# Shaping a nanobody against a bacterial polyketide cyclase

The target is a bacterial polyketide cyclase: MATLRREIPVAAGAASVWQKLRDFGAVHTKVAPGFLTDLKMDKGDRILTFFNGMVARERLVTSDDETCRLVYSVVEGQASHYNAAVQVFPEGDGSRMVWTIDLLPNELAPAIGGMMDEAVKVMRKVLAE

The starting nanobody, numbered sequentially along its chain: DVQLVESGGGLVQPGGSLRLSCAASGFTSSIKIMGWFRQAPGKEREFIGAILVDLDVRFYAVSEWGRFTISRDNSKNTLYLQMNSLRPEDTAVYYCAAHTRRVIKRRNDFDYWGQGTLVTVSS

The predicted pose of the binder on its target:
């Protein structure tokens, strides 16, 4: 069983960051533009294209404005199980974004963790605008 | 036009390391993505990894996370592939590629390719 966790300081208030994250159909423009190059909505799922042409289907599990918490799963990919949660907390003059992914099989963890680290580079810049 | 020249290939023992270089010249400001591929005898060309130049974001094939690292020189126009813990199955011709758009719609659909450099992993 693999659990990946990243705590990401963002130089913007929690409400501002949450407004971008909660827009499920806009992650490719409001959260990780360039890393994600396209998005199509299909029956409530977001179908994402990465800059290298890879495609993933992500299903919304929950979106909670009171706790600033977004949960989604990846349902058409290499993982047999993939649940992700992103939650935003106020911290000083900015915020802390906590990104947790529980996935199977364990062998995907190095690749997914590496991808998380690369995505963070883009998200920190864009979310702090 | 963009020209890509690979170097650094050669013979290395299993468990060893090797760093490949790719020097880009010509209209290098047009490059949005640079990547590394390899082709073993009798096999199709295989994606290793790429870098999105403007964002300095890296992406590797699932099996290659951890052993191989893509980097660029601070003076830019030179792409590196650091390969560690090499195995006989890593023996292949390694190619540098460059793409002038931020999206690669088809695997191996890069605009420019180098001629390749041979890496042989053998005792």
């Amino acid at each position: 069983m693999a659990t990946l966790r990243r705590e990401i300081p963002v130089a913007a208030g929690a409400a501002s960051v949450w407004q971008k994250l909660r827009d499920f159909g806009a992650v490719h423009t409001k959260v990780a533009p360039g890393f994600l190059t396209d998005l199509k909505m299909d029956k409530g799922d977001r179908i994402l294209t990465f800059f290298n042409g890879m495609v993933a289907r992500e299903r919304l599990v929950t979106s909670d404005d009171e706790t600033c918490r977004l949960v989604y799963s990846v349902v058409e990919g290499q993982a047999s199980h993939y649940n992700a949660a992103v939650q935003v907390f106020p911290e000083g003059d900015g915020s802390r974004m906590v990104w947790t992914i529980d996935l199977l099989p364990n062998e995907l963890a190095p690749a997914i963790g590496g991808m998380m680290d690369e995505a963070v580079k883009v998200m920190r810049k864009v979310l702090a605008e | 036009d963009v020209q890509l020249v690979e170097s650094g290939g050669g013979l290395v023992q299993p468990g060893g390391s090797l760093r490949l270089s790719c020097a880009a010249s010509g209209f290098t400001s047009s490059i949005k993505i640079m990547g590394w591929f390899r082709q073993a005898p009798g096999k199709e060309r295989e994606f290793i990894g790429a870098i999105l130049v403007d964002l300095d974001v890296r992406f590797y094939a699932v099996s290659e996370w951890g052993r191989f690292t893509i980097s660029r020189d601070n003076s830019k126009n030179t792409l590196y592939l650091q390969m560690n813990s090499l195995r006989p199955e890593d023996t292949a011709v390694y190619y540098c590629a460059a793409h002038t758009r931020r999206v690669i719609k088809r695997r191996n659909d890069f605009d420019y390719w180098g001629q390749g450099t041979l890496v042989t992993v053998s005792s």

All structures and binding outcomes here are computed predictions, not assay results.

## CDR2 and CDR1 around target Phe51

Is the predicted effect of the binder mutation Phe59Val on affinity positive, negative, or null? Strongly positive. In CDR2, Phe59 lies against target Phe51, Asn52, Met54 and Met115, and valine keeps all but Met54. The smaller hydrophobic side chain probably fits this patch more comfortably. Val59 is carried forward.

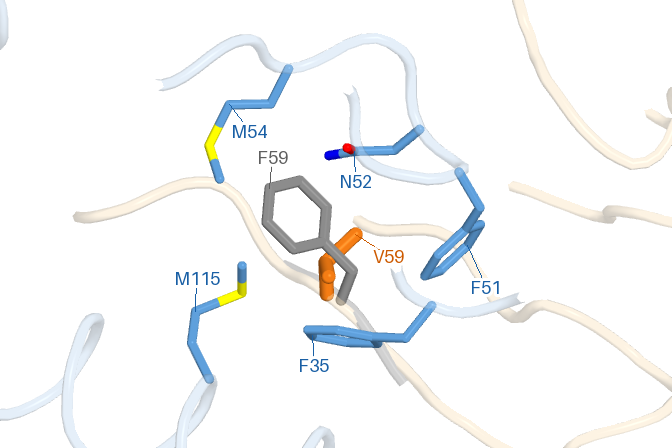
Phe59Val, with the old side chain gray, the new one orange, and target Phe35, Phe51, Asn52, Met54 and Met115 blue. Only one of the repeated predictions is pictured each time, with dashes for its possible hydrogen bonds; the text goes by what most predictions agree on, which may be fewer bonds.

Say we put Val57Trp into CDR2: gain, loss, or no real change? A large predicted loss. Val57 nestles among target Phe35, Phe51, Glu118 and Lys121, whereas the tryptophan design cannot be placed reliably. Its double ring is probably too bulky, and valine stays.

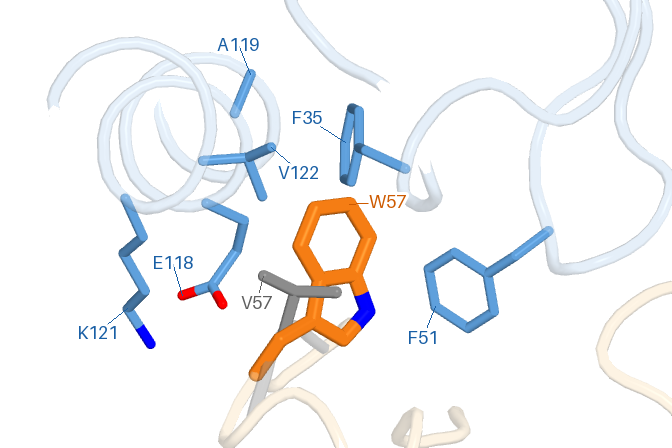
Val57Trp laid onto the earlier pose, near target Phe35, Phe51, Glu118 and Lys121.

Does Ile33Val+Val59Phe bind less well than the best design so far? Yes, far less well, by prediction. Ile33 in CDR1 and Val59 both touch target Phe51, and the altered design has no dependable pose. Restoring Phe59 undoes the earlier gain, but the share due to shortening Ile33 is unknown.

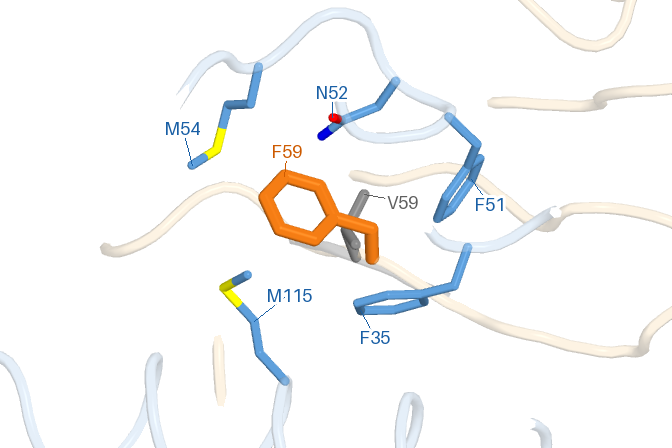
Val59Phe among target Phe35, Phe51, Asn52, Met54 and Met115.

Is Arg58Thr going to bind worse? No, about equally in the model. This CDR2 residue hydrogen-bonds to target Glu118 through a backbone contact, which survives the swap. Threonine removes a positive charge near target Lys121, and binder Val59 picks up target Phe35, yet no clear benefit follows. We keep Arg58.

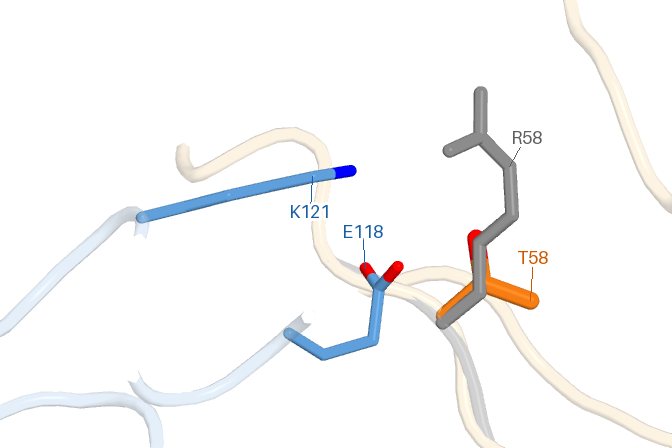
Arg58Thr beside target Glu118 and Lys121.

What would you expect Leu52Ile to do to binding? It is predicted to weaken it greatly. Leu52 in CDR2 rests on target Gly34 and Phe51, but its isomer yields no convincing complex. Since size and hydrophobicity hardly change, branching next to the backbone is the likely problem.

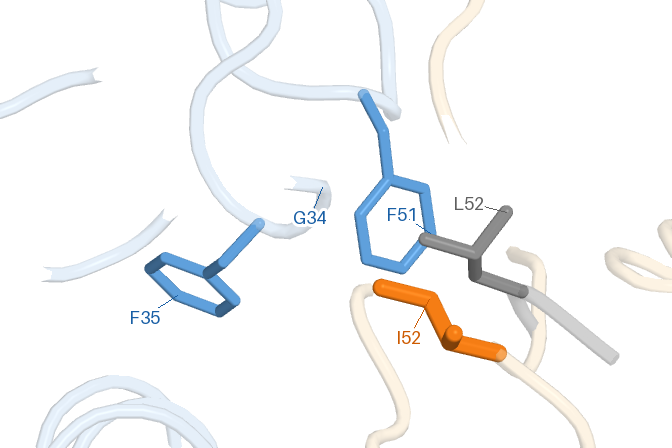
Leu52Ile beside target Gly34, Phe35 and Phe51.

## CDR3 and the other binding loops

How would you describe the impact of Val103Gly? Positive, the prediction says. Val103 in CDR3 leans on target Thr37, while glycine only grazes Thr37 and Phe51. Binder Val59 also gains contact with target Phe35. Glycine's flexibility may let the loop settle better, and Gly103 is carried forward.

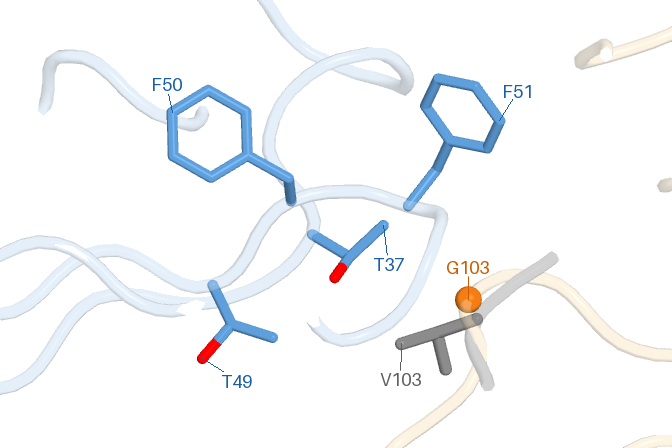
Val103Gly near target Thr37, Thr49, Phe50 and Phe51.

Is the modelled effect of Arg58Phe+Gly103Glu positive, negative, or null? Strongly negative. Arg58 bonds to target Glu118 and Gly103 skims Thr37 and Phe51, but with both replaced, no reliable pose emerges. Either the aromatic ring or the larger, charged residue in CDR3 could be responsible.

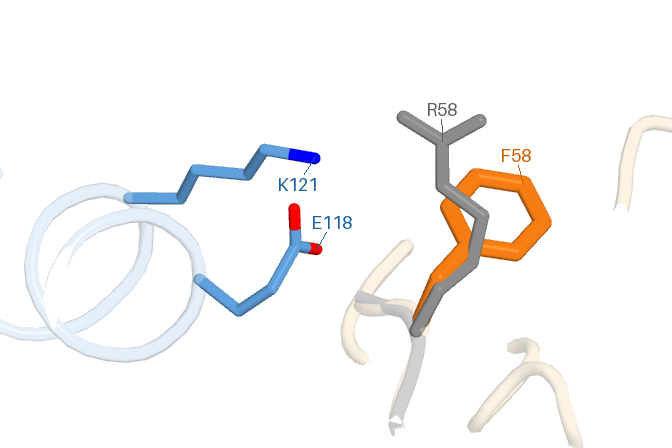
Arg58Phe laid onto the earlier pose, beside target Glu118 and Lys121.

Suppose we introduce Arg58Tyr+Ile104His: gain, loss, or no real change? A large computed loss. Ile104 in CDR3 makes backbone-to-backbone hydrogen bonds with target Phe51 and Gly53 and touches Asn52, whereas histidine holds no lasting contact. Position 58 switches its backbone bond from target Glu118 to Lys121.

The whole binder shifts. Its Leu52 leaves target Phe51, its Asp56 loses a bond to target Lys121, and its Leu55 moves from target Gly34 to Lys125 and Val126. Framework Phe47 now reaches target Phe51, apparently without compensating. Neither mutation can be blamed alone.

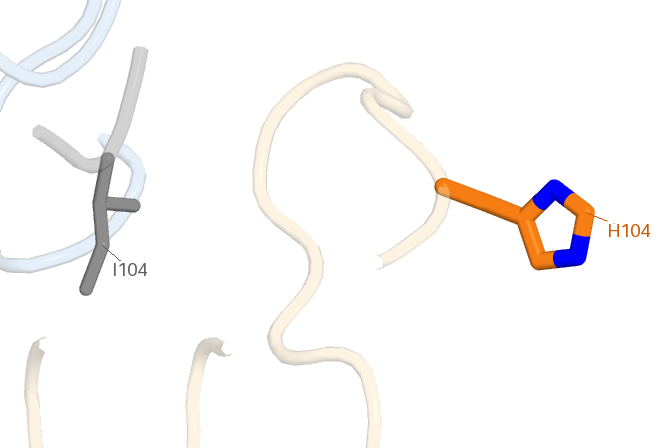
Ile104His, with the old binder laid onto the new pose.

Does Ile33Trp bind less well than the best design so far? Yes, predicted binding falls steeply. Ile33 sits against target Phe51, and with tryptophan the binder's placement becomes uncertain. Aromatic rings can stack, but CDR1 probably lacks room for one this large.

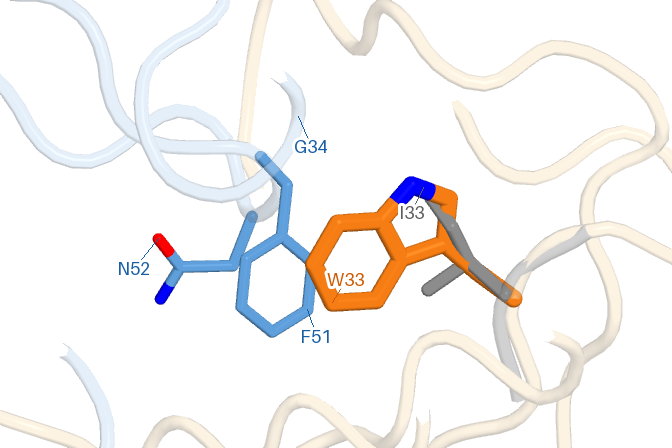
Ile33Trp laid onto the earlier pose, near target Gly34, Phe51 and Asn52.

## CDR2 between target Gly34 and Glu118

Is Leu52Asn going to bind worse? No, it is predicted to bind better. Leucine simply touches target Gly34 and Phe51. Asparagine keeps the Phe51 contact and hydrogen-bonds to the Gly34 backbone, while binder Ile104 now rests against target Gly53. A polar group of similar size plausibly pays off because it finds a partner. Binder Asn52 is carried forward.

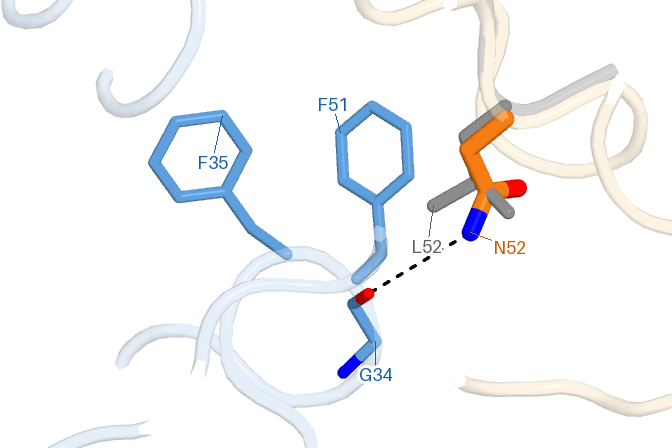
Leu52Asn beside target Gly34, Phe35 and Phe51.

What should Asn52Tyr in the binder do to binding, if anything? Weaken it sharply, according to the model. Asparagine bonds to target Gly34 and touches Phe51, while tyrosine leaves no trustworthy pose. Tyrosine can hydrogen-bond too, but its ring probably puts the hydroxyl too far out and crowds the site.

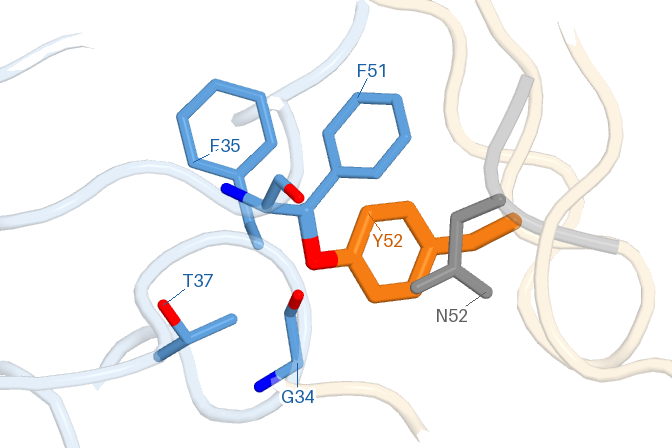
Binder Asn52Tyr near target Gly34, Phe35, Thr37 and Phe51.

How would you rate the impact of Arg58Lys? Negligible, by prediction. The backbone bond to target Glu118 persists, and lysine, though still positive, avoids arginine's close approach to target Lys121. As with threonine, relieving that repulsion seems to matter little, so Arg58 remains.

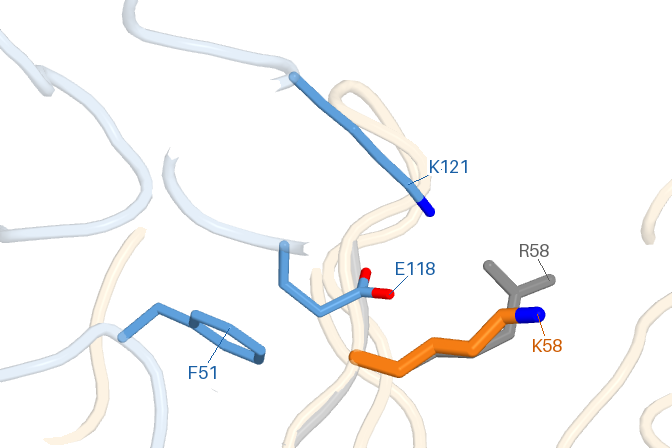
Arg58Lys near target Phe51, Glu118 and Lys121.

## Around target Asn52, Gly53 and Met54

Is the computed effect of Ile104Leu+Arg107Ile positive, negative, or null? Positive. In CDR3, Leu104 keeps the backbone bond to target Phe51 and the contact with Asn52, but no longer rests on Gly53. Where Arg107 merely brushes target Asn52 and Gly53, Ile107 settles onto Gly53 and Met54. Framework Phe47 also meets target Asn52. Hydrophobic contact with methionine is a plausible benefit, though neither mutation is tested alone. Both are carried forward.

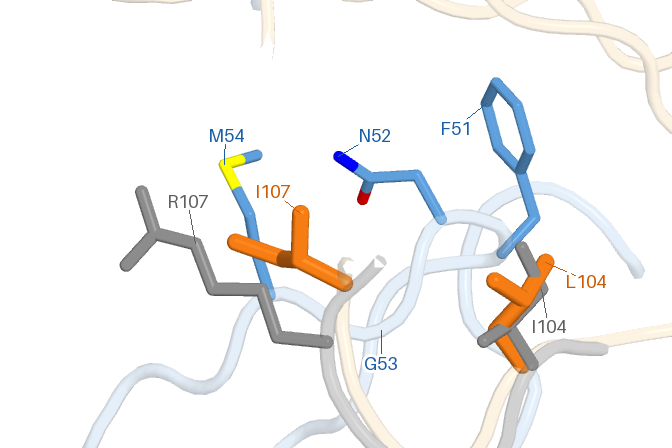
Ile104Leu+Arg107Ile against target Phe51, Asn52, Gly53 and Met54.

Say we add Ala50Leu+Arg106Phe: gain, loss, or no real change? A heavy predicted loss. Ala50 in CDR2 scarcely reaches target Phe51 and Asn52, and Arg106 in CDR3 only skirts target Asn52 and Gly53. With both replaced, no credible complex forms in the model. Such faint contacts do not explain the drop.

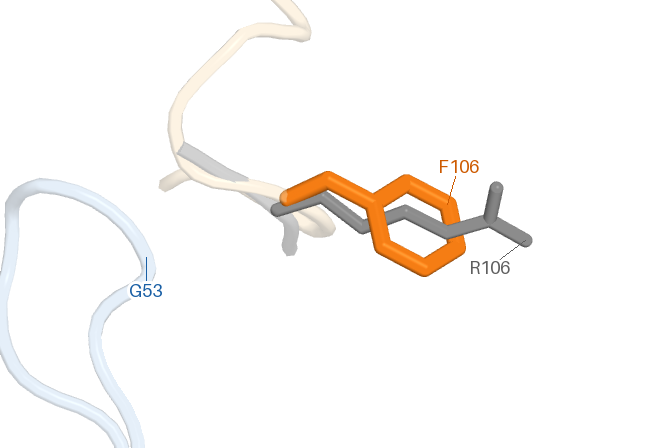
Arg106Phe laid onto the earlier pose, near target Gly53.

## From the target helix across to CDR3

Does Arg58Pro bind less well than the best design so far? Yes, far less well in the prediction. Arg58 has its backbone bond to Glu118 on the target helix, while the proline design has no settled placement. Proline lacks an amide hydrogen and restricts the backbone, and either property could disrupt that bond.

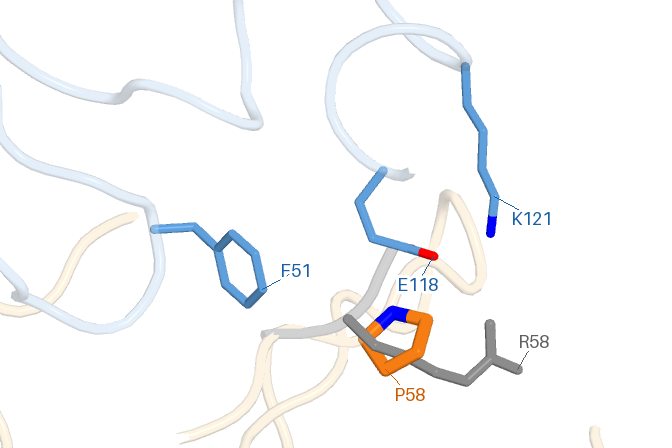
Arg58Pro laid onto the earlier pose, near target Phe51, Glu118 and Lys121.

Is Ile33Met+Ile107Asp going to bind worse? Yes, it is expected to bind much worse. Met33 still touches target Phe51, but Asp107 gives up isoleucine's hold on target Gly53 and Met54. Binder Asn52 loses its bond to target Gly34, and binder Phe47 and Val59 part from target Asn52 and Phe35, respectively, although binder Leu55 gains target Val122. A carboxylate probably suits the methionine surface poorly, but Met33 may contribute too.

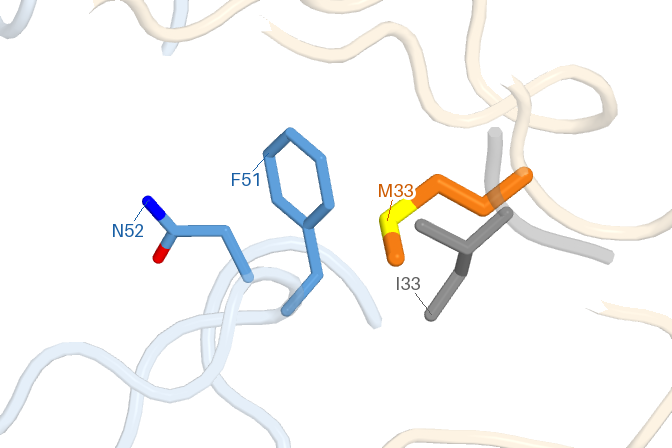
Ile33Met beside target Phe51 and Asn52.

What would you expect Arg102Glu to do? Next to nothing, the model says. Either side chain at this CDR3 position makes only glancing contact with target Thr37 and Phe51, which may be why reversing the charge is tolerated. Arg102 stays.

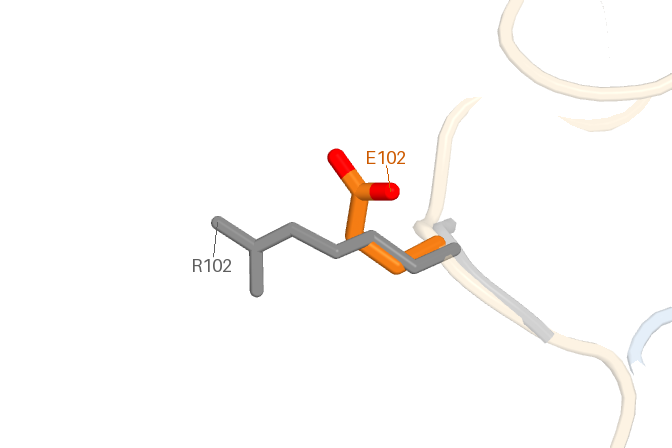
Arg102Glu in the binder.

Is the predicted effect of Arg58Glu positive, negative, or null? Strongly negative. Arg58 bonds to target Glu118 and lies near Lys121, so glutamate might seem to offer a salt bridge to the lysine, yet the design finds no reliable pose. Repulsion from Glu118 may dominate, which would fit the tolerance for neutral threonine and positive lysine.

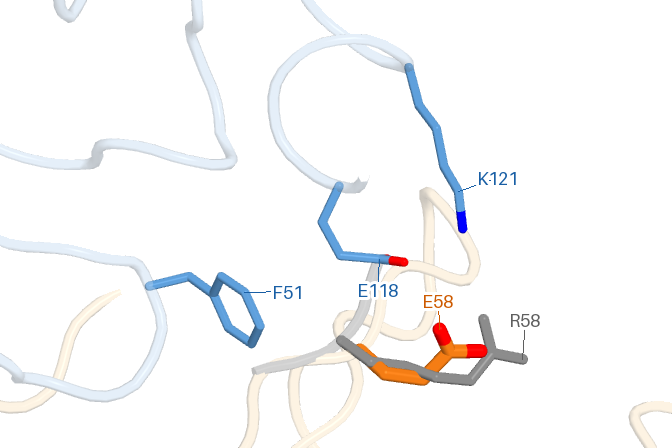
Arg58Glu laid onto the earlier pose, near target Phe51, Glu118 and Lys121.

## The whole interface

The best design overall carries Leu52Asn+Phe59Val+Val103Gly+Ile104Leu+Arg107Ile. Its interface is modelled with confidence, and it is predicted to bind far better than the start.

Its sequence is: DVQLVESGGGLVQPGGSLRLSCAASGFTSSIKIMGWFRQAPGKEREFIGAINVDLDVRVYAVSEWGRFTISRDNSKNTLYLQMNSLRPEDTAVYYCAAHTRRGLKRINDFDYWGQGTLVTVSS

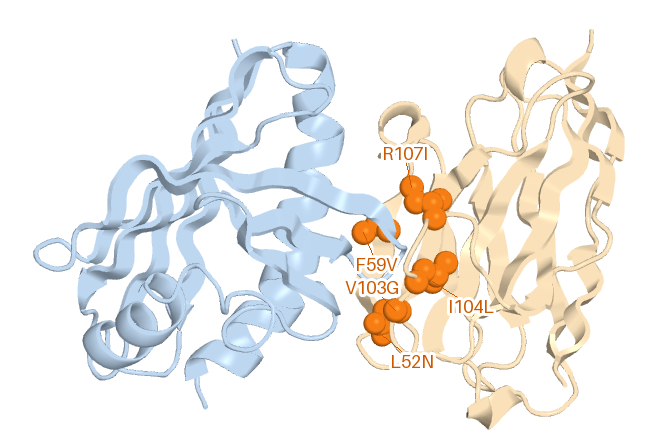
The final complex, with the target pale blue, the binder pale orange, and side chains that differ from the start as orange spheres.

So what does this target want? The predictions favor modest aliphatic side chains around target Phe51, supplied by binder Ile33, Val57 and Val59, and a compact polar residue at binder position 52 to bond with the Gly34 backbone. In CDR3 they favor glycine at 103, with Leu104 pairing with the target backbone and Ile107 covering target Gly53 and Met54. Framework Val62 and Trp65 lie on the target helix around Ala111, though neither is varied.

Binder position 58 accepts arginine, lysine or threonine, each preserving the backbone bond to target Glu118. The predictions argue against proline or glutamate there, tryptophan at 33 or 57, phenylalanine at 59, and isoleucine or tyrosine at 52.